Biochemist: How does a small helical binder grip a site where greasy side chains lie among charged ones? It has to cover the former without stranding the latter away from water. The target is a Sel1 repeat family protein from Alphaproteobacteria, possibly a single domain of it.

Target: MNKTLMISALSACLLSYGFAHADNHGDNIATSDETFMEAVEAAKSGNYIHAFTLFEMQAEAAQHDAQFNLALLLKSGRGTPQHYHDALKWAWLAHLGGIEKAQMLAEEIVDILPEDTVENVRIAIAERLKERIDNGDKRAITQYARYFREILYDPDYEQSYLWYSIASAVGIDGSQEARDEAASYLEPEVMIALQEEARTTYYGLSFGK

Starting minibinder: MDDDDDDDEPIYKATDRAVKALKEDGMTPEEILKFFEEVMASSDLPPDKKRIVKRMVIIDIFTELMEE

Computed backbone of the complex, before any changes:
Amino acid sequence: MNKTLMISALSACLLSYGFAHADNHGDNIATSDETFMEAVEAAKSGNYIHAFTLFEMQAEAAQHDAQFNLALLLKSGRGTPQHYHDALKWAWLAHLGGIEKAQMLAEEIVDILPEDTVENVRIAIAERLKERIDNGDKRAITQYARYFREILYDPDYEQSYLWYSIASAVGIDGSQEARDEAASYLEPEVMIALQEEARTTYYGLSFGK
Amino acid sequence: MDDDDDDDEPIYKATDRAVKALKEDGMTPEEILKFFEEVMASSDLPPDKKRIVKRMVIIDIFTELMEE
Repeated sequence: MNKTLMISALSACLLSYGFAHADNHGDNIATSDETFMEAVEAAKSGNYIHAFTLFEMQAEAAQHDAQFNLALLLKSGRGTPQHYHDALKWAWLAHLGGIEKAQMLAEEIVDILPEDTVENVRIAIAERLKERIDNGDKRAITQYARYFREILYDPDYEQSYLWYSIASAVGIDGSQEARDEAASYLEPEVMIALQEEARTTYYGLSFGK
Repeated sequence: MDDDDDDDEPIYKATDRAVKALKEDGMTPEEILKFFEEVMASSDLPPDKKRIVKRMVIIDIFTELMEE
């Protein structure tokens, strides 16, 4: 592909990108770009133990690119013993956080795991997302709504509707369309009951106070 | 459902496609990163969008490192 043509295509795509609510990163080492780059340089020099330590710190702070890199280390067993359960967990969390490459990685891992293990990962992901929501992380709201549609063995359109309703109330772009799509799977009486549940849930969260 | 609407393509997919095309052209990870730096240096994009593109390119490079 010609460099000039590629620059034009990339620029057009980036200019058409709606201004997202990008997560701001402070000087905290768990979220900083400097720490992320240090981890990458450590891996390039073969210091996988150091890379794992830094990526784990950032993954726990919901840095989704770090979650993806951590999943790769866990799958390969570099810097840490190979661990498919945790690799899948971080790959799916990264996928829900917008890292598109993580979907294929998660699919590869699912193909080699017992279904009971995959189900345990689904439970762990739900618990983590709910904890982040309860701690005021707005990004986790739409990630939780997507979890019910994309990660569960059988999609839960009731819970997806509920959490997209909450995401819409806090003003997250694209949530209204996703809420209305989930509603298309619901009987009207169920939708009305879920509206009351969403209201109660919303005012129980830090965002509704 | 995969409705392919090019107007709605997210920044992540555009970056991933660009990196894949550069790899198919035979560029090394170092050459790809340098190409990205040139594109971003000549771009009027906001800093947070430049950060997103940079981090996605680095993820692709890291993936290559792990596939050895």

Structural biologist: The binder's first two helices meet the target's N-terminal helix, while its third lies across target F36, F68 and L72, with D33, D65 and K101 nearby. All structures and outcomes here are computed predictions for the interface, not measurements.

Biochemist: What do the binder substitutions A18L and L65N do?

Structural biologist: Together they are predicted to impair binding severely, leaving no reliable pose. Binder A18 only grazes target M6, whereas L65 rests on target A43 and K44 and makes a backbone hydrogen bond to R78. Crowding at 18 or lost hydrophobic contact at 65 could be responsible.

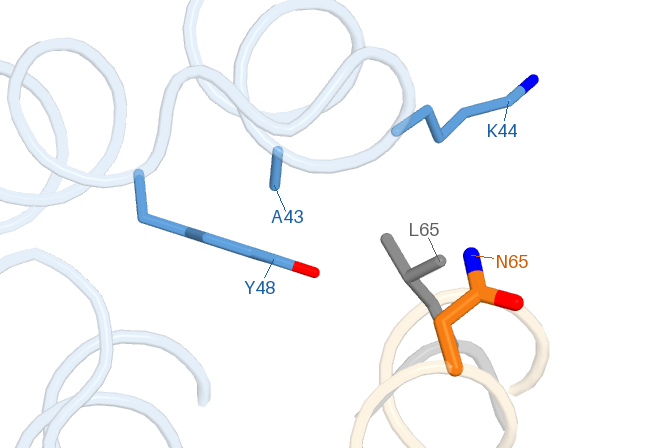
L65N beside target A43, K44 and Y48, with the old side chain gray, the new one orange and target residues blue. Dashes in these pictures mark polar contacts in a single prediction; the text goes by what most predictions agree on, which may be fewer bonds.

Biochemist: And K13F with F62Y?

Structural biologist: Predicted binding is greatly impaired, and the placement again becomes uncertain. Binder K13 lies against target E100, and F62 nestles among target A43, F55, N69, L72 and L73. Burying a hydroxyl there may be costly, but so may removing a positive charge beside E100.

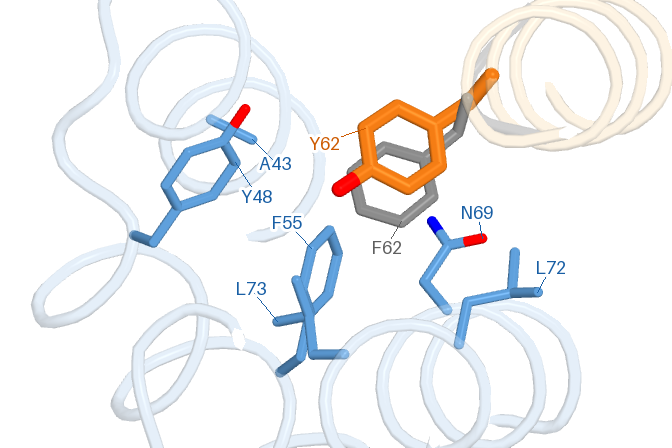
F62Y, laid onto the earlier design's pose, among target A43, F55, N69 and L72.

Biochemist: What about M66V?

Structural biologist: It is predicted to improve binding and becomes the current lead. The methionine reaches target Y48, L72, L73 and R78. Valine keeps L72 and takes over from binder L65 the backbone hydrogen bond to R78, while binder D16 loses its salt bridge to target K101. A compact side chain may seat this helix end better despite covering less surface.

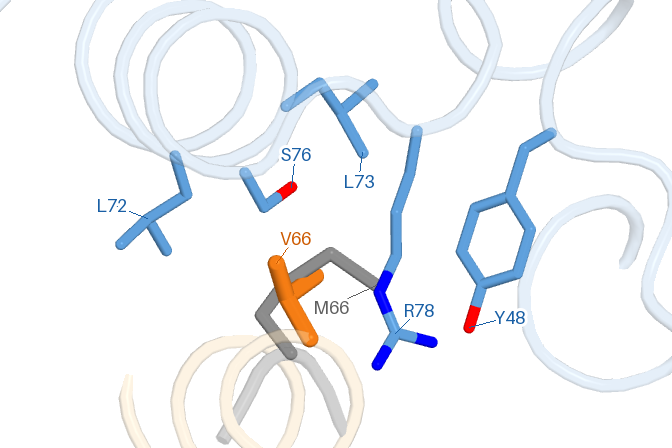
M66V near target Y48, L72, L73 and R78.

Biochemist: Suppose that lead takes I59N and T63I.

Structural biologist: The pair is predicted to improve binding, so both carry forward. Binder 59 trades packing against target D65 and F68 for contact with F36 and a hydrogen bond to N69. Binder 63 moves from target L72 and K101 onto F68. Plausibly the amide suits its polar neighbors while the new isoleucine covers the ring, though the pose also shifts and neither substitution can be credited alone.

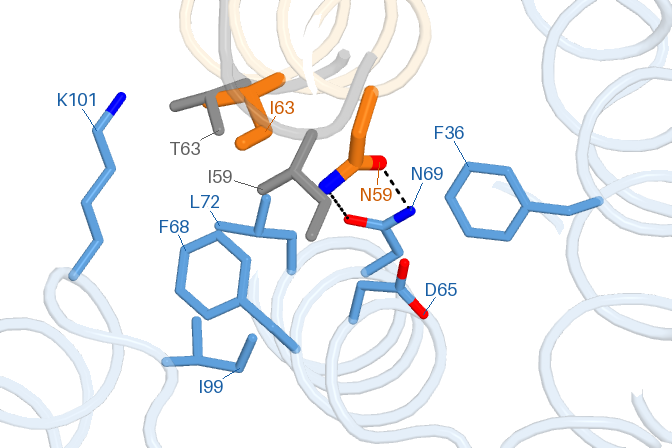
I59N and T63I with target F36, D65, F68 and N69.

Biochemist: How do D16R and F62M fare?

Structural biologist: Modelled binding improves, making this candidate the current lead. Binder D16 sits close to the like-charged target E100, so arginine probably relieves repulsion, even with only slight contact. At binder 62, methionine retains target A43, F55 and N69 but gives up V40 and L73. Its flexibility may suit the adjusted pose, in which binder I58 gains target F36. Their separate contributions are unknown.

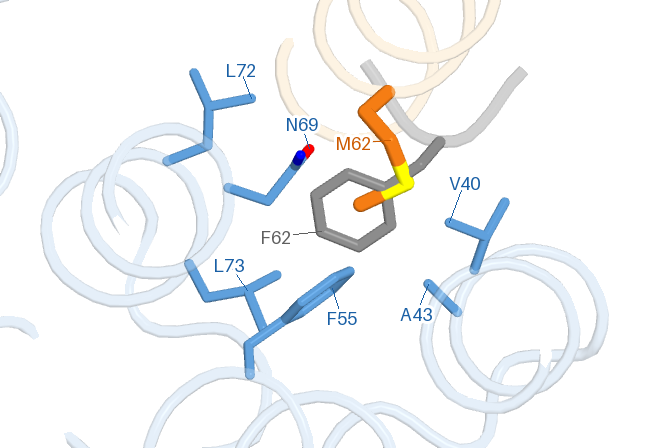
F62M among target V40, A43, F55, N69 and L73.

Biochemist: What happens with D7H and D60W?

Structural biologist: They are predicted to impair binding sharply. Neither residue at binder 7 makes a lasting contact. D60, however, forms a salt bridge with target K101, and tryptophan merely leans on E100 and K101. The likeliest explanation is that added bulk cannot replace the charge pair.

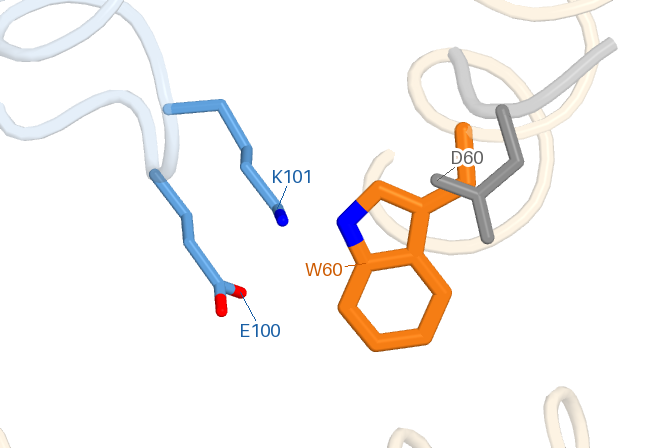
D60W beside target E100 and K101.

Biochemist: And Y12R together with R51I?

Structural biologist: An improvement in binding is predicted, and both join the current lead. Binder 12 hardly reaches target G98 before or after. Binder R51 gives up its salt bridge to target D33, against which the isoleucine now rests. As the pose shifts, binder K54 pairs with D33 and binder F35 gains target L10. The aspartate thus keeps a partner, which may make the exchange affordable.

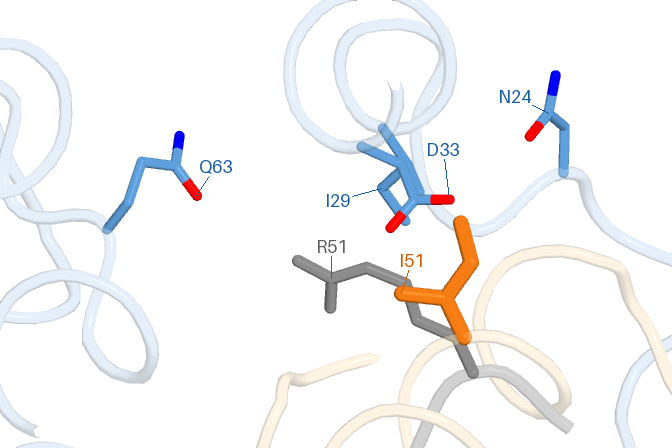
R51I near target N24, I29, D33 and Q63.

Biochemist: Does E68S matter?

Structural biologist: Predicted binding is essentially unchanged, so the lead keeps its glutamate. Either residue at the binder's tip only brushes target R78, suggesting that this charge contributes little.

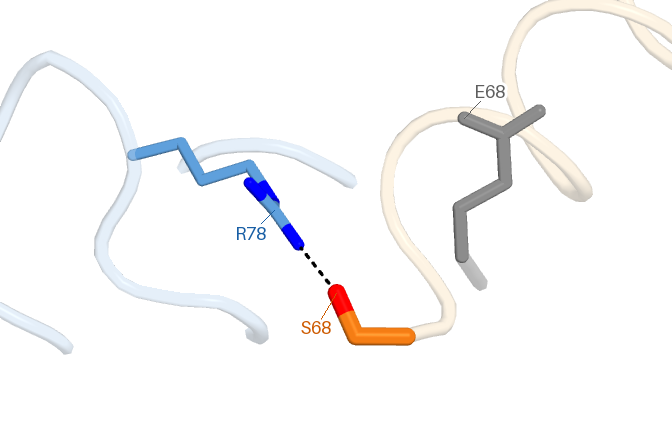
E68S beside target R78.

Biochemist: What of D2S with M56L?

Structural biologist: This candidate is predicted to impair binding heavily. Neither binder position holds a steady target contact before or after, and binder L45 even gains target L14. The contacts do not explain the loss.

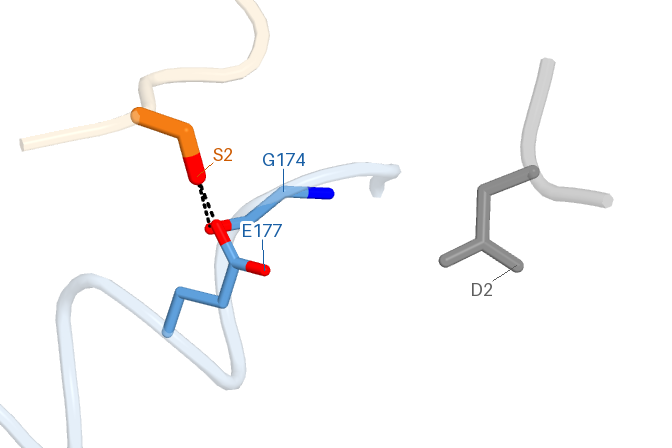
D2S near target G174 and E177, with the old binder laid onto the new pose.

Biochemist: How about L22I and P47E?

Structural biologist: Binding is predicted to be much impaired. Binder L22 rests against target M6, a contact isoleucine fails to hold, while position 47 stays clear of the target either way. Binder V39 also loses target L10, and binder L65 loses target Y48. Branching near the backbone at 22 may spoil the fit, or replacing the proline may alter the start of the third helix.

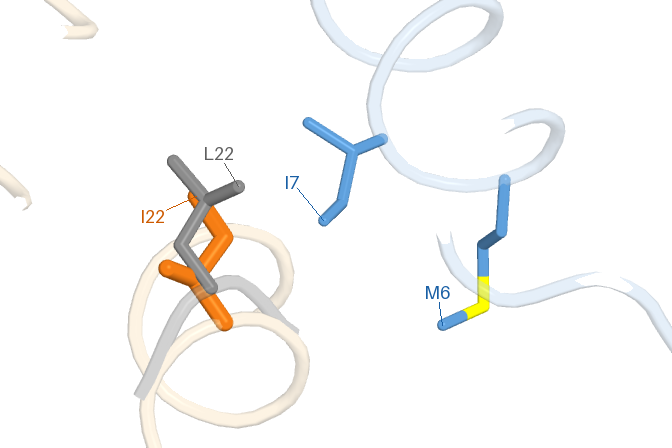
L22I beside target M6 and I7.

Biochemist: And D6I with E67D?

Structural biologist: They leave predicted binding about level, and neither is kept. The pose moves, with binder 6 exchanging contact with target D173 for a glancing approach to R146. Binder 67 skims target R78 with either acid. Both positions seem peripheral.

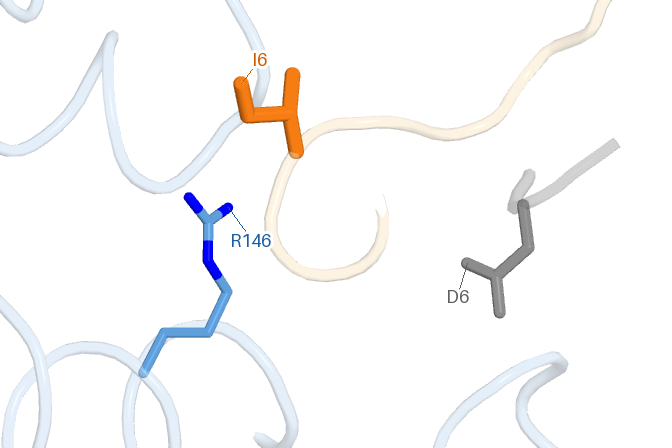
D6I near target R146, with the old binder laid onto the new pose.

Biochemist: What do D4Q and F36D do?

Structural biologist: The prediction is a drastic impairment of binding, with no dependable pose. In the lead, binder D4 touches target I172 and hydrogen-bonds to the backbone of D173, while binder F36 lies against target L10. Putting a carboxylate against that leucine looks costly, although disturbing the hydrogen bond could also contribute.

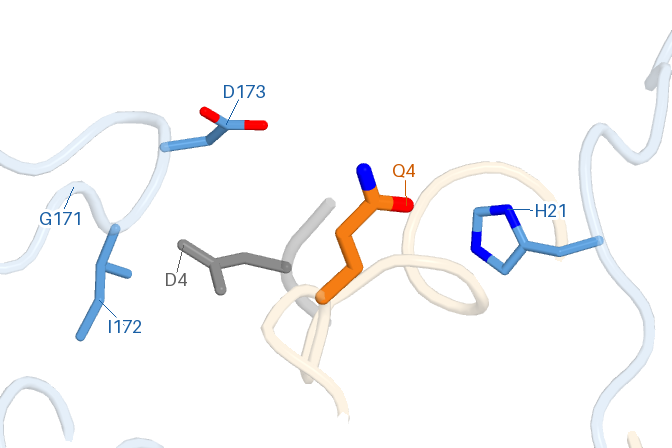
D4Q by target H21, G171, I172 and D173.

Biochemist: What about R55L alone?

Structural biologist: It is predicted to impair binding profoundly, and no convincing complex emerges. Binder R55 forms salt bridges with target D33 and D65 and lies along target F36. Leucine could offer hydrophobic contact but cannot compensate those acids. Because this substitution stands alone, it is direct evidence that the model depends on the arginine.

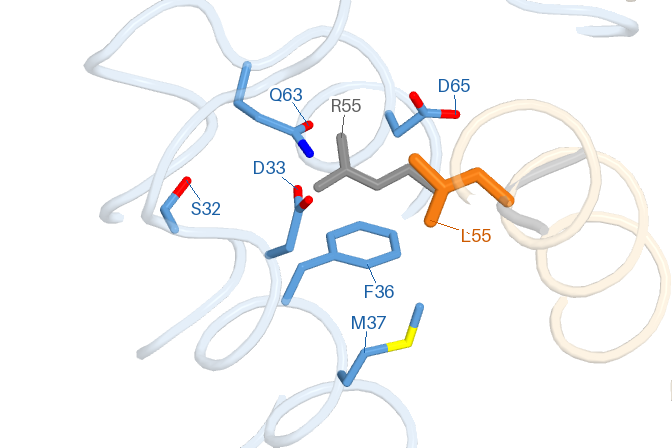
R55L among target D33, F36, M37 and D65.

Biochemist: And K49P?

Structural biologist: No real change in binding is predicted, so the lead stands. Binder K49 scarcely meets target Y17, whereas proline sits against both L14 and Y17. In the shifted pose, binder M40 and L45 gain target L14 and binder I52 gains Y17, but binder F35 loses target L10. The gains and losses may cancel.

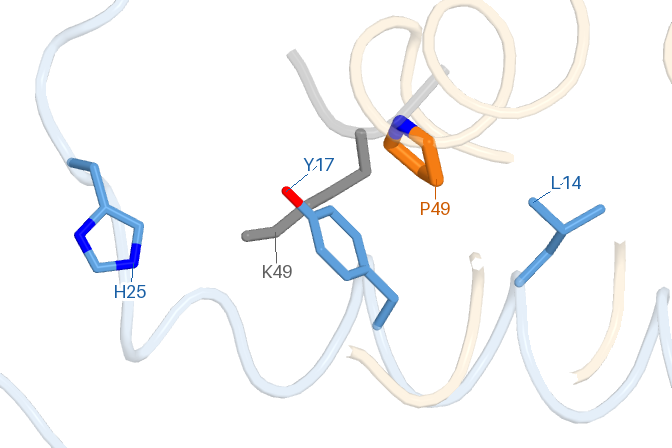
K49P near target L14, Y17 and H25.

Biochemist: What does F35L do?

Structural biologist: Predicted binding holds roughly steady, and the phenylalanine stays. Its ring spans target M6, I7 and L10. Leucine retains only I7, while binder V39 picks up target S11. A smaller hydrophobic side chain appears adequate here.

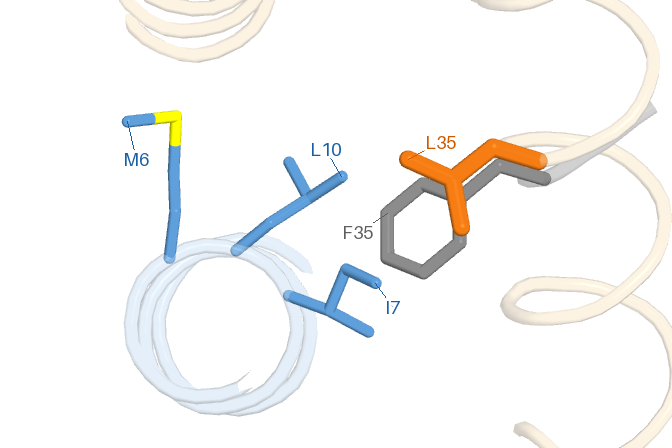
F35L against target M6, I7 and L10.

Biochemist: Which design comes out best overall?

Structural biologist: The one carrying Y12R, D16R, R51I, I59N, F62M, T63I and M66V. It is predicted to bind far better than the start, with a confidently modelled interface.

Final minibinder: MDDDDDDDEPIRKATRRAVKALKEDGMTPEEILKFFEEVMASSDLPPDKKIIVKRMVINDIMIELVEE

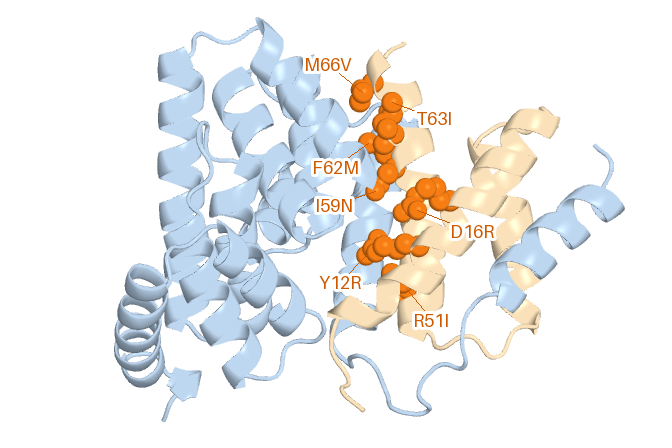
The whole final complex, with the target pale blue, the binder pale orange and side chains that differ from the start as orange spheres.

Biochemist: So what does this target want from a binder?

Structural biologist: The predictions favor matched charges around hydrophobic packing, mostly on the binder's third helix. The clearest requirement is binder R55 facing target D33 and D65, with binder K54 also meeting D33. Binder D60 pairs with target K101, binder R16 now forms a salt bridge with target E100, and binder N59 hydrogen-bonds to target D65 and N69.

The favored packing puts binder I58 on target F36, M37 and V40, flexible M62 against A43 and F55, I63 on F68 and L72, L65 by A43 and Y48, and compact V66 on L72. Binder L22, F35, F36 and V39 supply hydrophobic cover for the target's N-terminal helix.

The predictions argue against stripping the charge from binder 55 and, less certainly because those substitutions come in pairs, against tryptophan at 60, isoleucine at 22 or added polarity at 36, 62 and 65. Extra contacts alone are a poor guide: the models appear to reward covering greasy surface while leaving the target's interface charges with partners.